Side-chain changes in a minibinder modelled against HPr

The starting design was a 66-residue minibinder in which two helices and the loop between them lay against the phosphocarrier protein HPr from Gammaproteobacteria. All structures and outcomes described here were computed, and none was checked by experiment.

Target sequence: MPAREITIINKLGLHARAAAKFVGVASCYSCDIGLGRSADQTVDGKSIMAVMMLAAGQGTTLHLKTEGQDAEKAMDALVALIENRFDEGE

Starting design: DISHLSKAQKILYRILRPILKRWFKKNGPPFMSEKEIDKITDMMTLDSVSKVRKALNKLGIKGFNQ

The predicted pose of the binder on its target:
């Protein structure tokens, strides 16, 4: 089951618009998706309120876990979104 | 799109959505388009309905899924 540390790099961080994009991508996959500030305390990555409550700013390292049939595809898609600064340009 | 929700879940959705939209417009970040506010509000509302469903299921109350 994929697990990865990923750092938030967009200027505004994991704010409402970025969280909506994260959840939008996450919701395309059937697997369980966990996102959190620690590996053993993750929130539901398909819940926009839970993701927003992480309040992860630029430079914050998060733990991303996926588990299920499409877990590897989900991980790849979410990592790509984060590395592309949630399509925010900065 | 809420077509997948039960009748009771649709009723709750329609009650919660305007409340959450007003809350988000008041408390959310500035400089968001109305389209973006609506999309986020929809996601927040579905999240809230899901939490109510899970809580009722845990208490053994099944009618909300029908």
């Amino acid at each position: 089951m994929p697990a990865r540390e990923i750092t938030i790099i967009n200027k505004l961080g994991l704010h409402a618009r970025a969280a909506a994009k994260f959840v939008g991508v996450a919701s395309c996959y059937s697997c369980d998706i966990g996102l959190g500030r620690s590996a053993d305390q993750t929130v539901d990555g398909k819940s926009i309120m839970a993701v927003m409550m992480l309040a992860a700013g630029q430079g914050t390292t998060l733990h991303l876990k996926t588990e299920g049939q499409d877990a590897e595809k989900a991980m790849d898609a979410l990592v790509a979104l984060i590395e592309n600064r949630f399509d925010e340009g900065e | 799109d809420i077509s997948h929700l039960s009748k009771a879940q649709k009723i709750l959705y329609r009650i919660l959505r305007p409340i959450l939209k007003r809350w988000f417009k008041k408390n959310g970040p500035p400089f968001m388009s109305e389209k973006e506010i609506d999309k986020i509000t929809d996601m927040m509302t579905l999240d809230s309905v899901s939490k109510v469903r899970k809580a009722l299921n845990k208490l053994g109350i099944k009618g909300f899924n029908q």

The binder's second helix made most of the contacts. Its I40, M43 and M44 covered a nonpolar patch formed by target A16, A20, V23, I48 and M52. At one end, binder E36 formed a salt bridge with target R17, and at the other, binder D47 hydrogen-bonded to target S47 and the backbone of target M49. Binder F24 in the first helix and P29 in the loop rested on target A16. Each variant was made from the working design, meaning the best sequence so far, and compared with it.

The first variant, M32V, replaced a loop methionine that grazed target R17. The modelled interface deteriorated, and the binder could not be placed with confidence. Valine is shorter and branches next to the backbone, which may have suited the loop less well than flexible methionine.

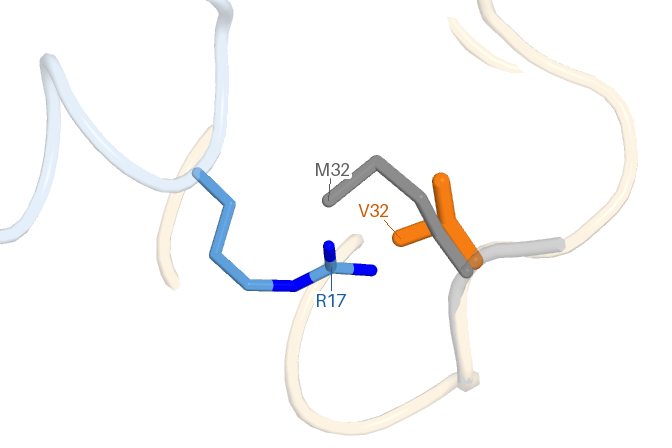
M32V near target R17, overlaid on the earlier pose, with the old side chain gray, the new one orange and target residues blue. In every panel, a dashed line is a polar contact in that particular model; the text counts only contacts that most of the models share.

F31W enlarged the neighbouring loop residue, which also had only marginal contact with target R17. Here too the modelled interface deteriorated. No reliable pose emerged, although one possibility is that the larger ring was hard to accommodate beside the arginine.

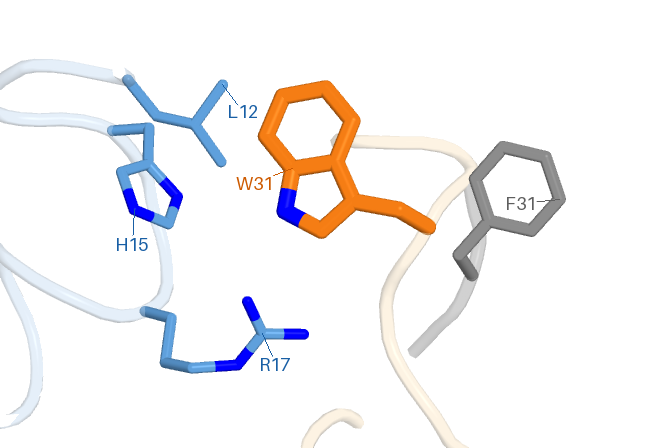
F31W overlaid on the earlier pose, with target L12, H15 and R17.

D47F put an aromatic ring in place of the aspartate that lay against target S47 and M49 and hydrogen-bonded to both. The modelled interface deteriorated, leaving the binder's position uncertain. A phenylalanine side chain cannot make those hydrogen bonds, and extra nonpolar surface was probably a poor substitute.

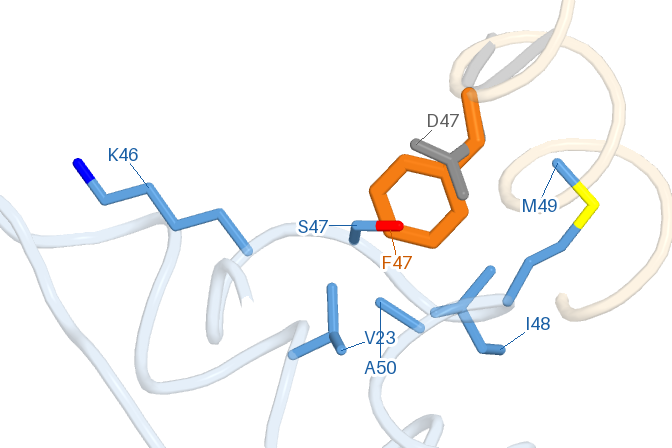
D47F overlaid on the earlier pose, with target S47, I48 and M49.

I40M/S48F changed an isoleucine seated on target A16, A20 and I48, together with a serine that just reached target M49. The pair made the modelled interface deteriorate and gave no dependable pose. Either the loss of isoleucine's compact shape or the added ring could have been responsible.

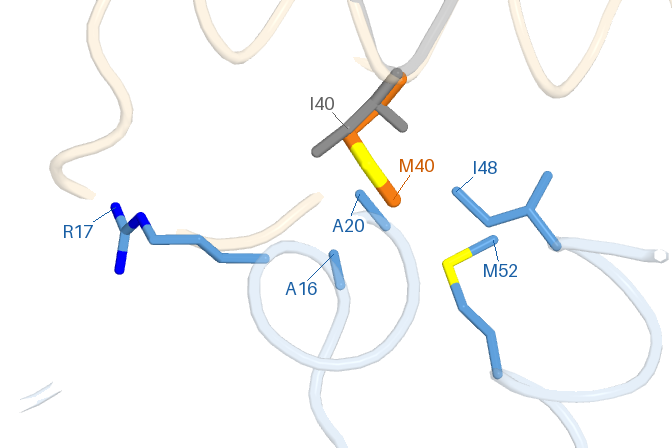
I40M overlaid on the earlier pose, with target A16, A20 and I48.

In M32Y/E36W, aromatic residues replaced both the methionine that brushed target R17 and the glutamate that paired with it. The modelled interface deteriorated, and new contacts could not be assigned. Removing the charge opposite the arginine was a plausible cause, but the two mutations were not tested separately.

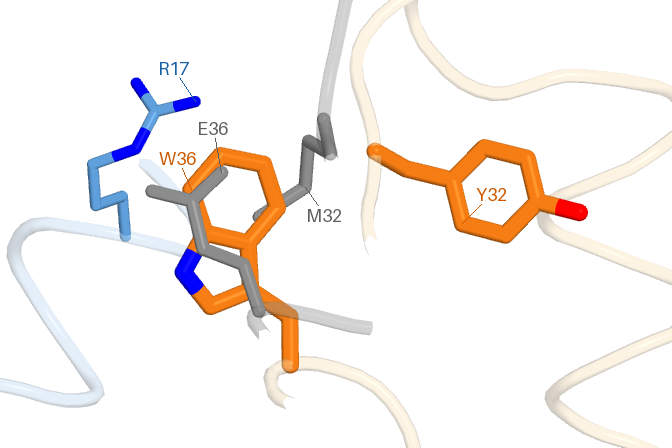
M32Y/E36W overlaid on the earlier pose, with target R17.

S48V exchanged the second-helix serine at the fringe of target M49 for a small nonpolar residue. The modelled interface improved, and this variant became the working design. Binder V48 still only grazed target M49, so the contacts did not explain the gain. Valine may simply have been a more compatible neighbour for methionine than a hydroxyl group was.

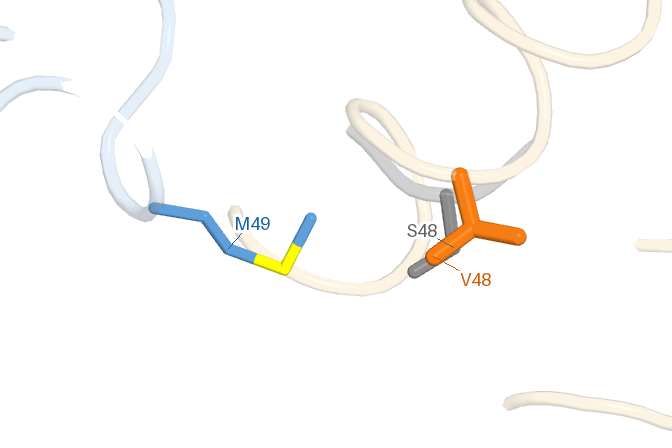
S48V beside target M49.

M32W introduced the largest side chain at the loop position that lightly touched target R17. The modelled interface deteriorated sharply, with no trustworthy placement of the binder. Taken with M32V, this suggested that the loop was sensitive to side-chain shape even where it hardly met the target.

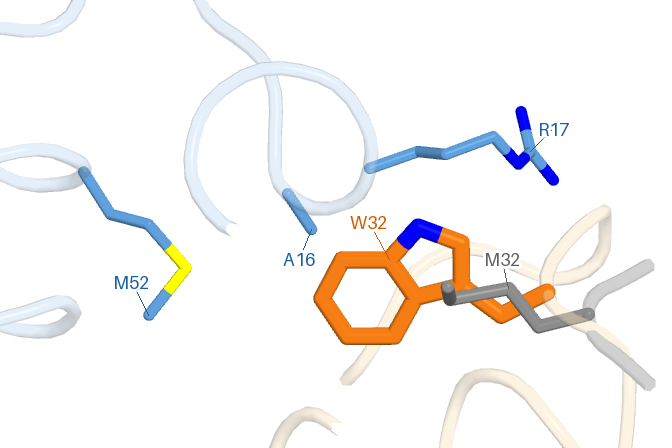
M32W overlaid on the earlier pose, with target A16, R17 and M52.

F31D/K51Q replaced the loop phenylalanine skirting target R17 and a second-helix lysine with no persistent target contact. The modelled interface improved, so both mutations joined S48V in the working design. Binder D31 only just reached target R17, and Q51 made no steady contact. Elsewhere, binder M32 settled against target R17 and binder M44 against target I48, while binder I40 lost its contact with that isoleucine. Both mutations made the binder less positive, which may have favored its approach to the arginine, but neither could be credited alone.

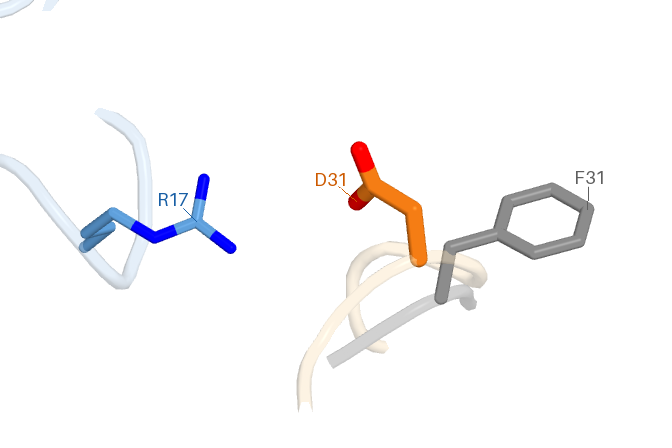
F31D beside target R17.

I40Y placed a tyrosine where isoleucine now lay on target A16 and A20. A large deterioration of the modelled interface followed. The ring touched both alanines and target R17, binder F24 reached target M52, and binder D31 formed a salt bridge with the arginine. However, binder M32, M43 and D47 lost their packing against target R17, V23 and M49, respectively. The bulky ring probably shifted the binder, gaining some contacts at the expense of the overall fit.

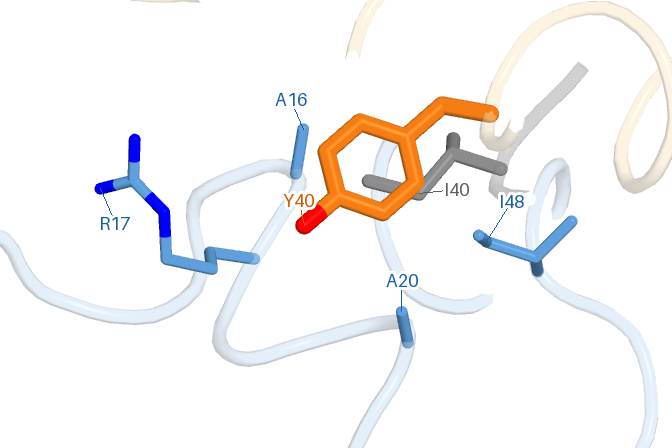
I40Y with target A16, R17, A20 and I48.

E36D/M43I shortened both the acid paired with target R17 and the methionine spanning target A20, V23 and I48. The modelled interface deteriorated greatly, and the pose was unreliable. Charge and nonpolar character had been preserved, so reach or shape presumably mattered at one or both positions.

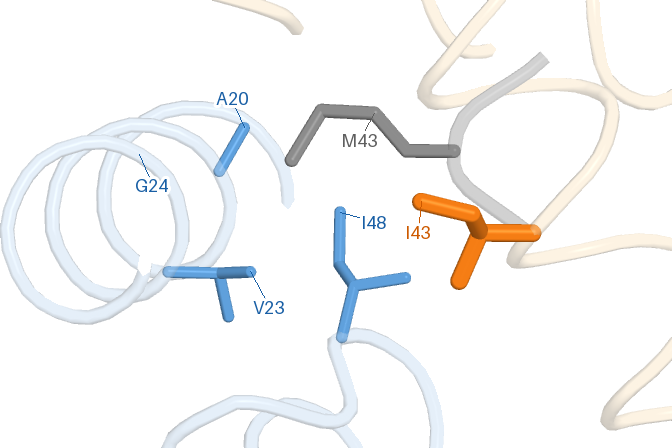
M43I with target A20, V23, G24 and I48.

E36Y changed only the glutamate in the salt bridge to target R17. This was enough for the modelled interface to deteriorate severely. Although no new contacts could be trusted, the single mutation showed that the position mattered, most likely because neutral tyrosine could not replace a carboxylate as the arginine's partner.

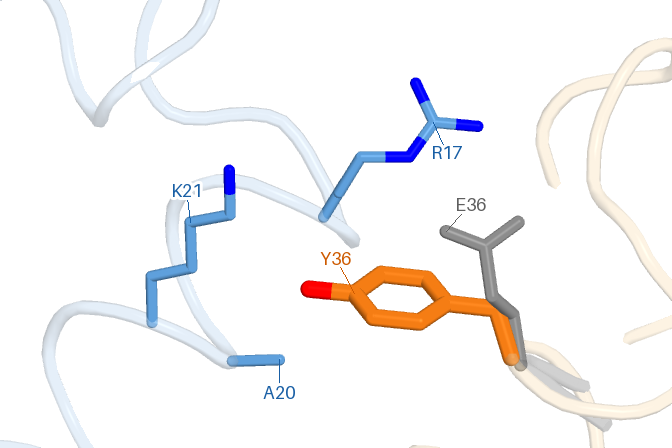
E36Y with target R17, A20 and K21.

M32D/I40F substituted an acid for the methionine now resting on target R17, and a ring for the isoleucine over target A16 and A20. The modelled interface deteriorated markedly, without a well-defined pose. Crowding at binder position 40 would agree with I40Y, though the loss of methionine packing may also have contributed.

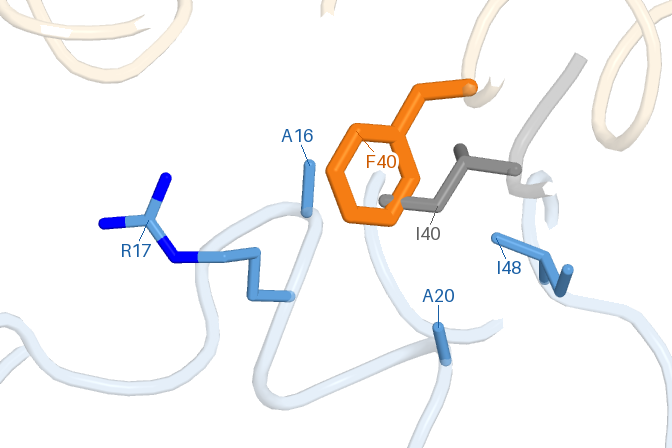
I40F with target A16, R17, A20 and I48.

M43V/D47L altered the methionine on target A20, V23 and I48 and the aspartate that now hydrogen-bonded to target S47 and the backbone of target I48 and M49. The modelled interface deteriorated steeply, and the binder had no convincing position. Valine may have fallen short of the nonpolar patch, while leucine offered no side-chain hydrogen bonds. Their shares of the loss were unknown.

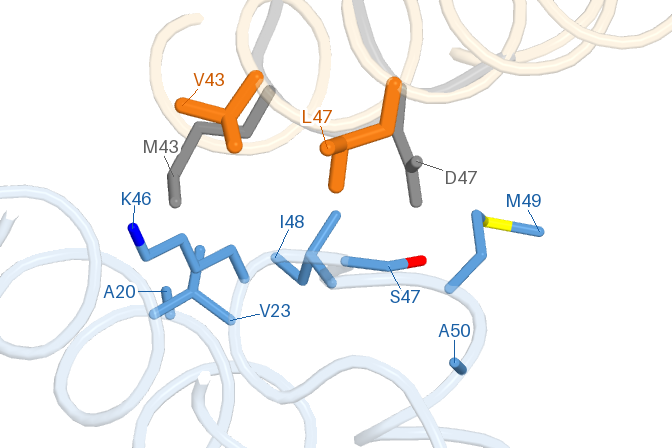
M43V/D47L overlaid on the earlier pose, with target A20, V23, S47, I48 and M49.

A8S/F24L changed two residues of the first helix, an alanine without steady target contact and the phenylalanine lying on target A16. The modelled interface improved, and both mutations were carried into the working design. Binder S8 made no lasting contact, and L24 only brushed target A16. In the loop, however, binder P29 came to lie on target H15 and R17, and binder D31 formed a salt bridge with that arginine as binder M32 eased away from it. The smaller leucine may have let the loop settle differently, although an effect of A8S could not be excluded.

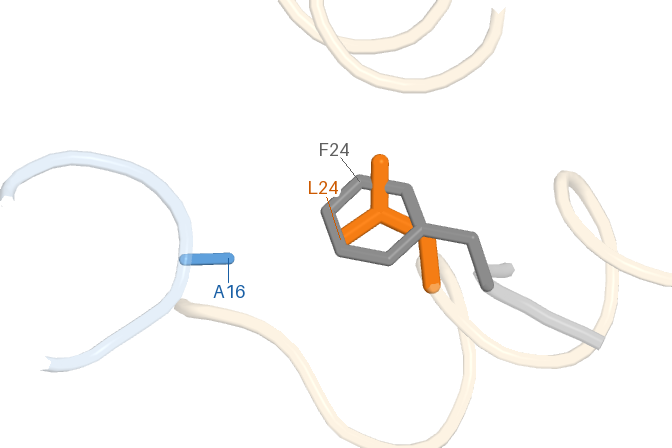
F24L beside target A16.

E36D/D47V shortened the glutamate that both lay against and paired with target R17, and replaced the aspartate bonded to target S47, I48 and M49. The modelled interface deteriorated heavily, yielding no credible pose. The polar attachments on both sides of the nonpolar patch had probably been weakened at once.

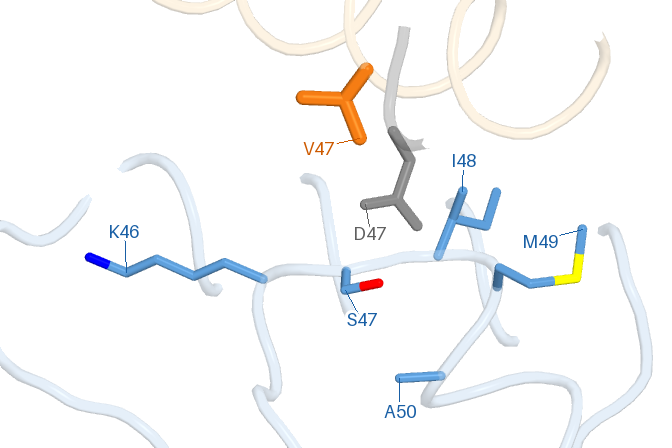
D47V with target S47, I48, M49 and A50.

M32Q/D47N put amides in place of the methionine grazing target R17 and the aspartate bonded to target S47, I48 and M49. Despite the similar sizes of old and new residues, the modelled interface deteriorated sharply and the pose became uncertain. Target I48 and M49 lay at the start of a helix, where exposed backbone NH groups generally favor a negative partner. Neutral asparagine may have filled that role poorly, but M32Q could also have done harm.

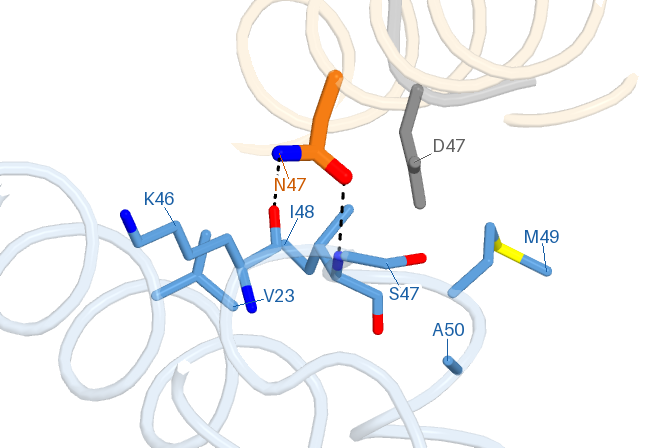
D47N with target S47, I48, M49 and A50.

I40D/Q51Y changed the isoleucine resting on target A20 and a glutamine that now just reached target S47. The result was a large deterioration of the modelled interface, with no secure placement. Burying a charge against nonpolar surface is costly, which made I40D the likelier cause, though the tyrosine was not tested alone.

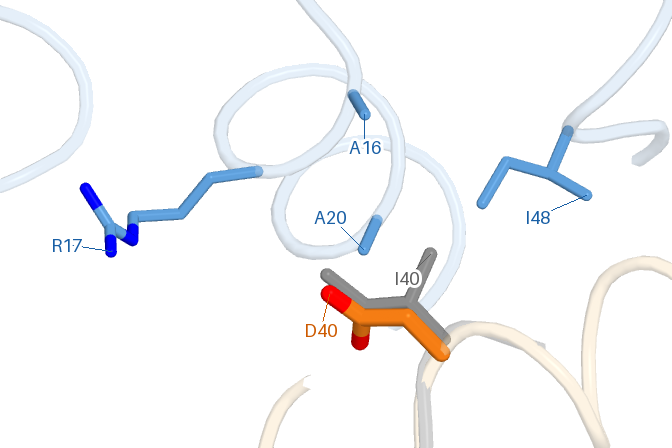
I40D overlaid on the earlier pose, with target A16, R17, A20 and I48.

M32H/E36P replaced two neighbours of target R17, the lightly touching methionine and the salt-bridged glutamate. The modelled interface deteriorated greatly. Binder H32 still grazed the arginine, but P36 made no steady target contact, and binder P29 lost its packing on the arginine too. A new contact between binder W23 and target M52 did not compensate. The missing salt bridge was a likely cause, and proline may also have disturbed the second helix.

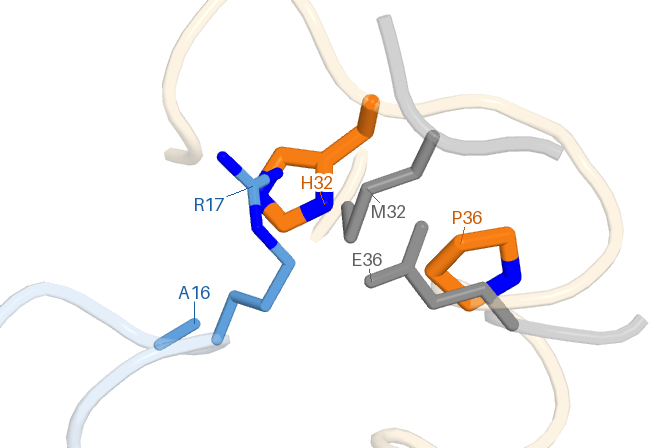
M32H/E36P with target A16 and R17.

K25R/K58A changed one lysine in each binder helix, neither in regular contact with the target. The modelled interface was essentially unchanged, and the working design was retained. Neither new residue engaged the target, which fitted the outcome. Binder E36 lost its packing against target R17 but kept the salt bridge.

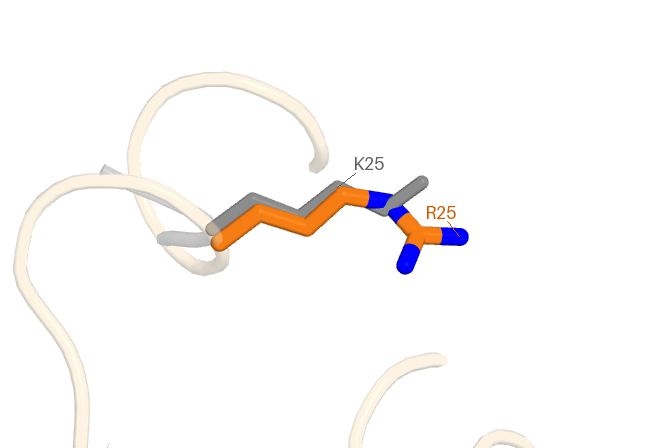
K25R, with no target residue close enough to be drawn.

The best design overall therefore carried A8S/F24L/F31D/S48V/K51Q. Its modelled interface was greatly improved over the start and was predicted with confidence.

Final design: DISHLSKSQKILYRILRPILKRWLKKNGPPDMSEKEIDKITDMMTLDVVSQVRKALNKLGIKGFNQ

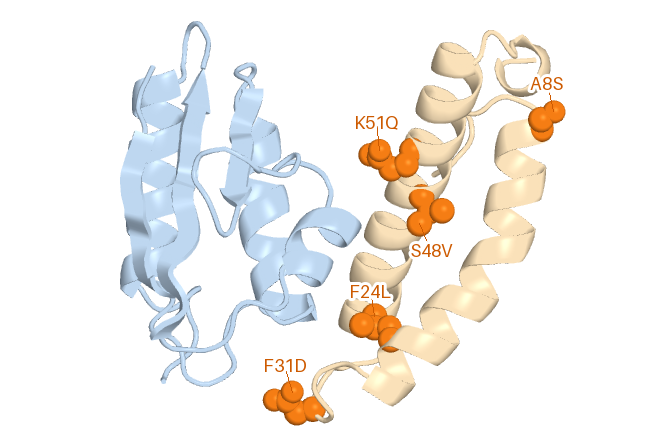
The whole final complex, with the target pale blue, the binder pale orange and side chains that differ from the start as orange spheres.

The predictions favored a binder that covered HPr's nonpolar patch and placed acidic groups on either side of it. On one side, target R17 was met by salt bridges from binder E36 and D31, with binder P29 lying against target H15 and R17. On the other, binder D47 hydrogen-bonded to target S47 and the backbone of target I48 and M49. Every variant that replaced E36 or D47 deteriorated, although the conservative substitutions were tested only alongside other mutations.

Between these sites, the models favored nonpolar side chains without rings: binder I40 on target A20, binder M43 across target A20, V23 and I48, binder M44 on target I48, M49 and M52, and binder V48, which in the final model packed against target M49. They also favored keeping methionine at binder position 32, and accepted leucine at 24 as part of a pair. The predictions argued against aromatic or charged residues at binder position 40, shorter branched ones at 43, tryptophan at 31 or 32, and giving up the acid at 36 or 47 for more nonpolar surface.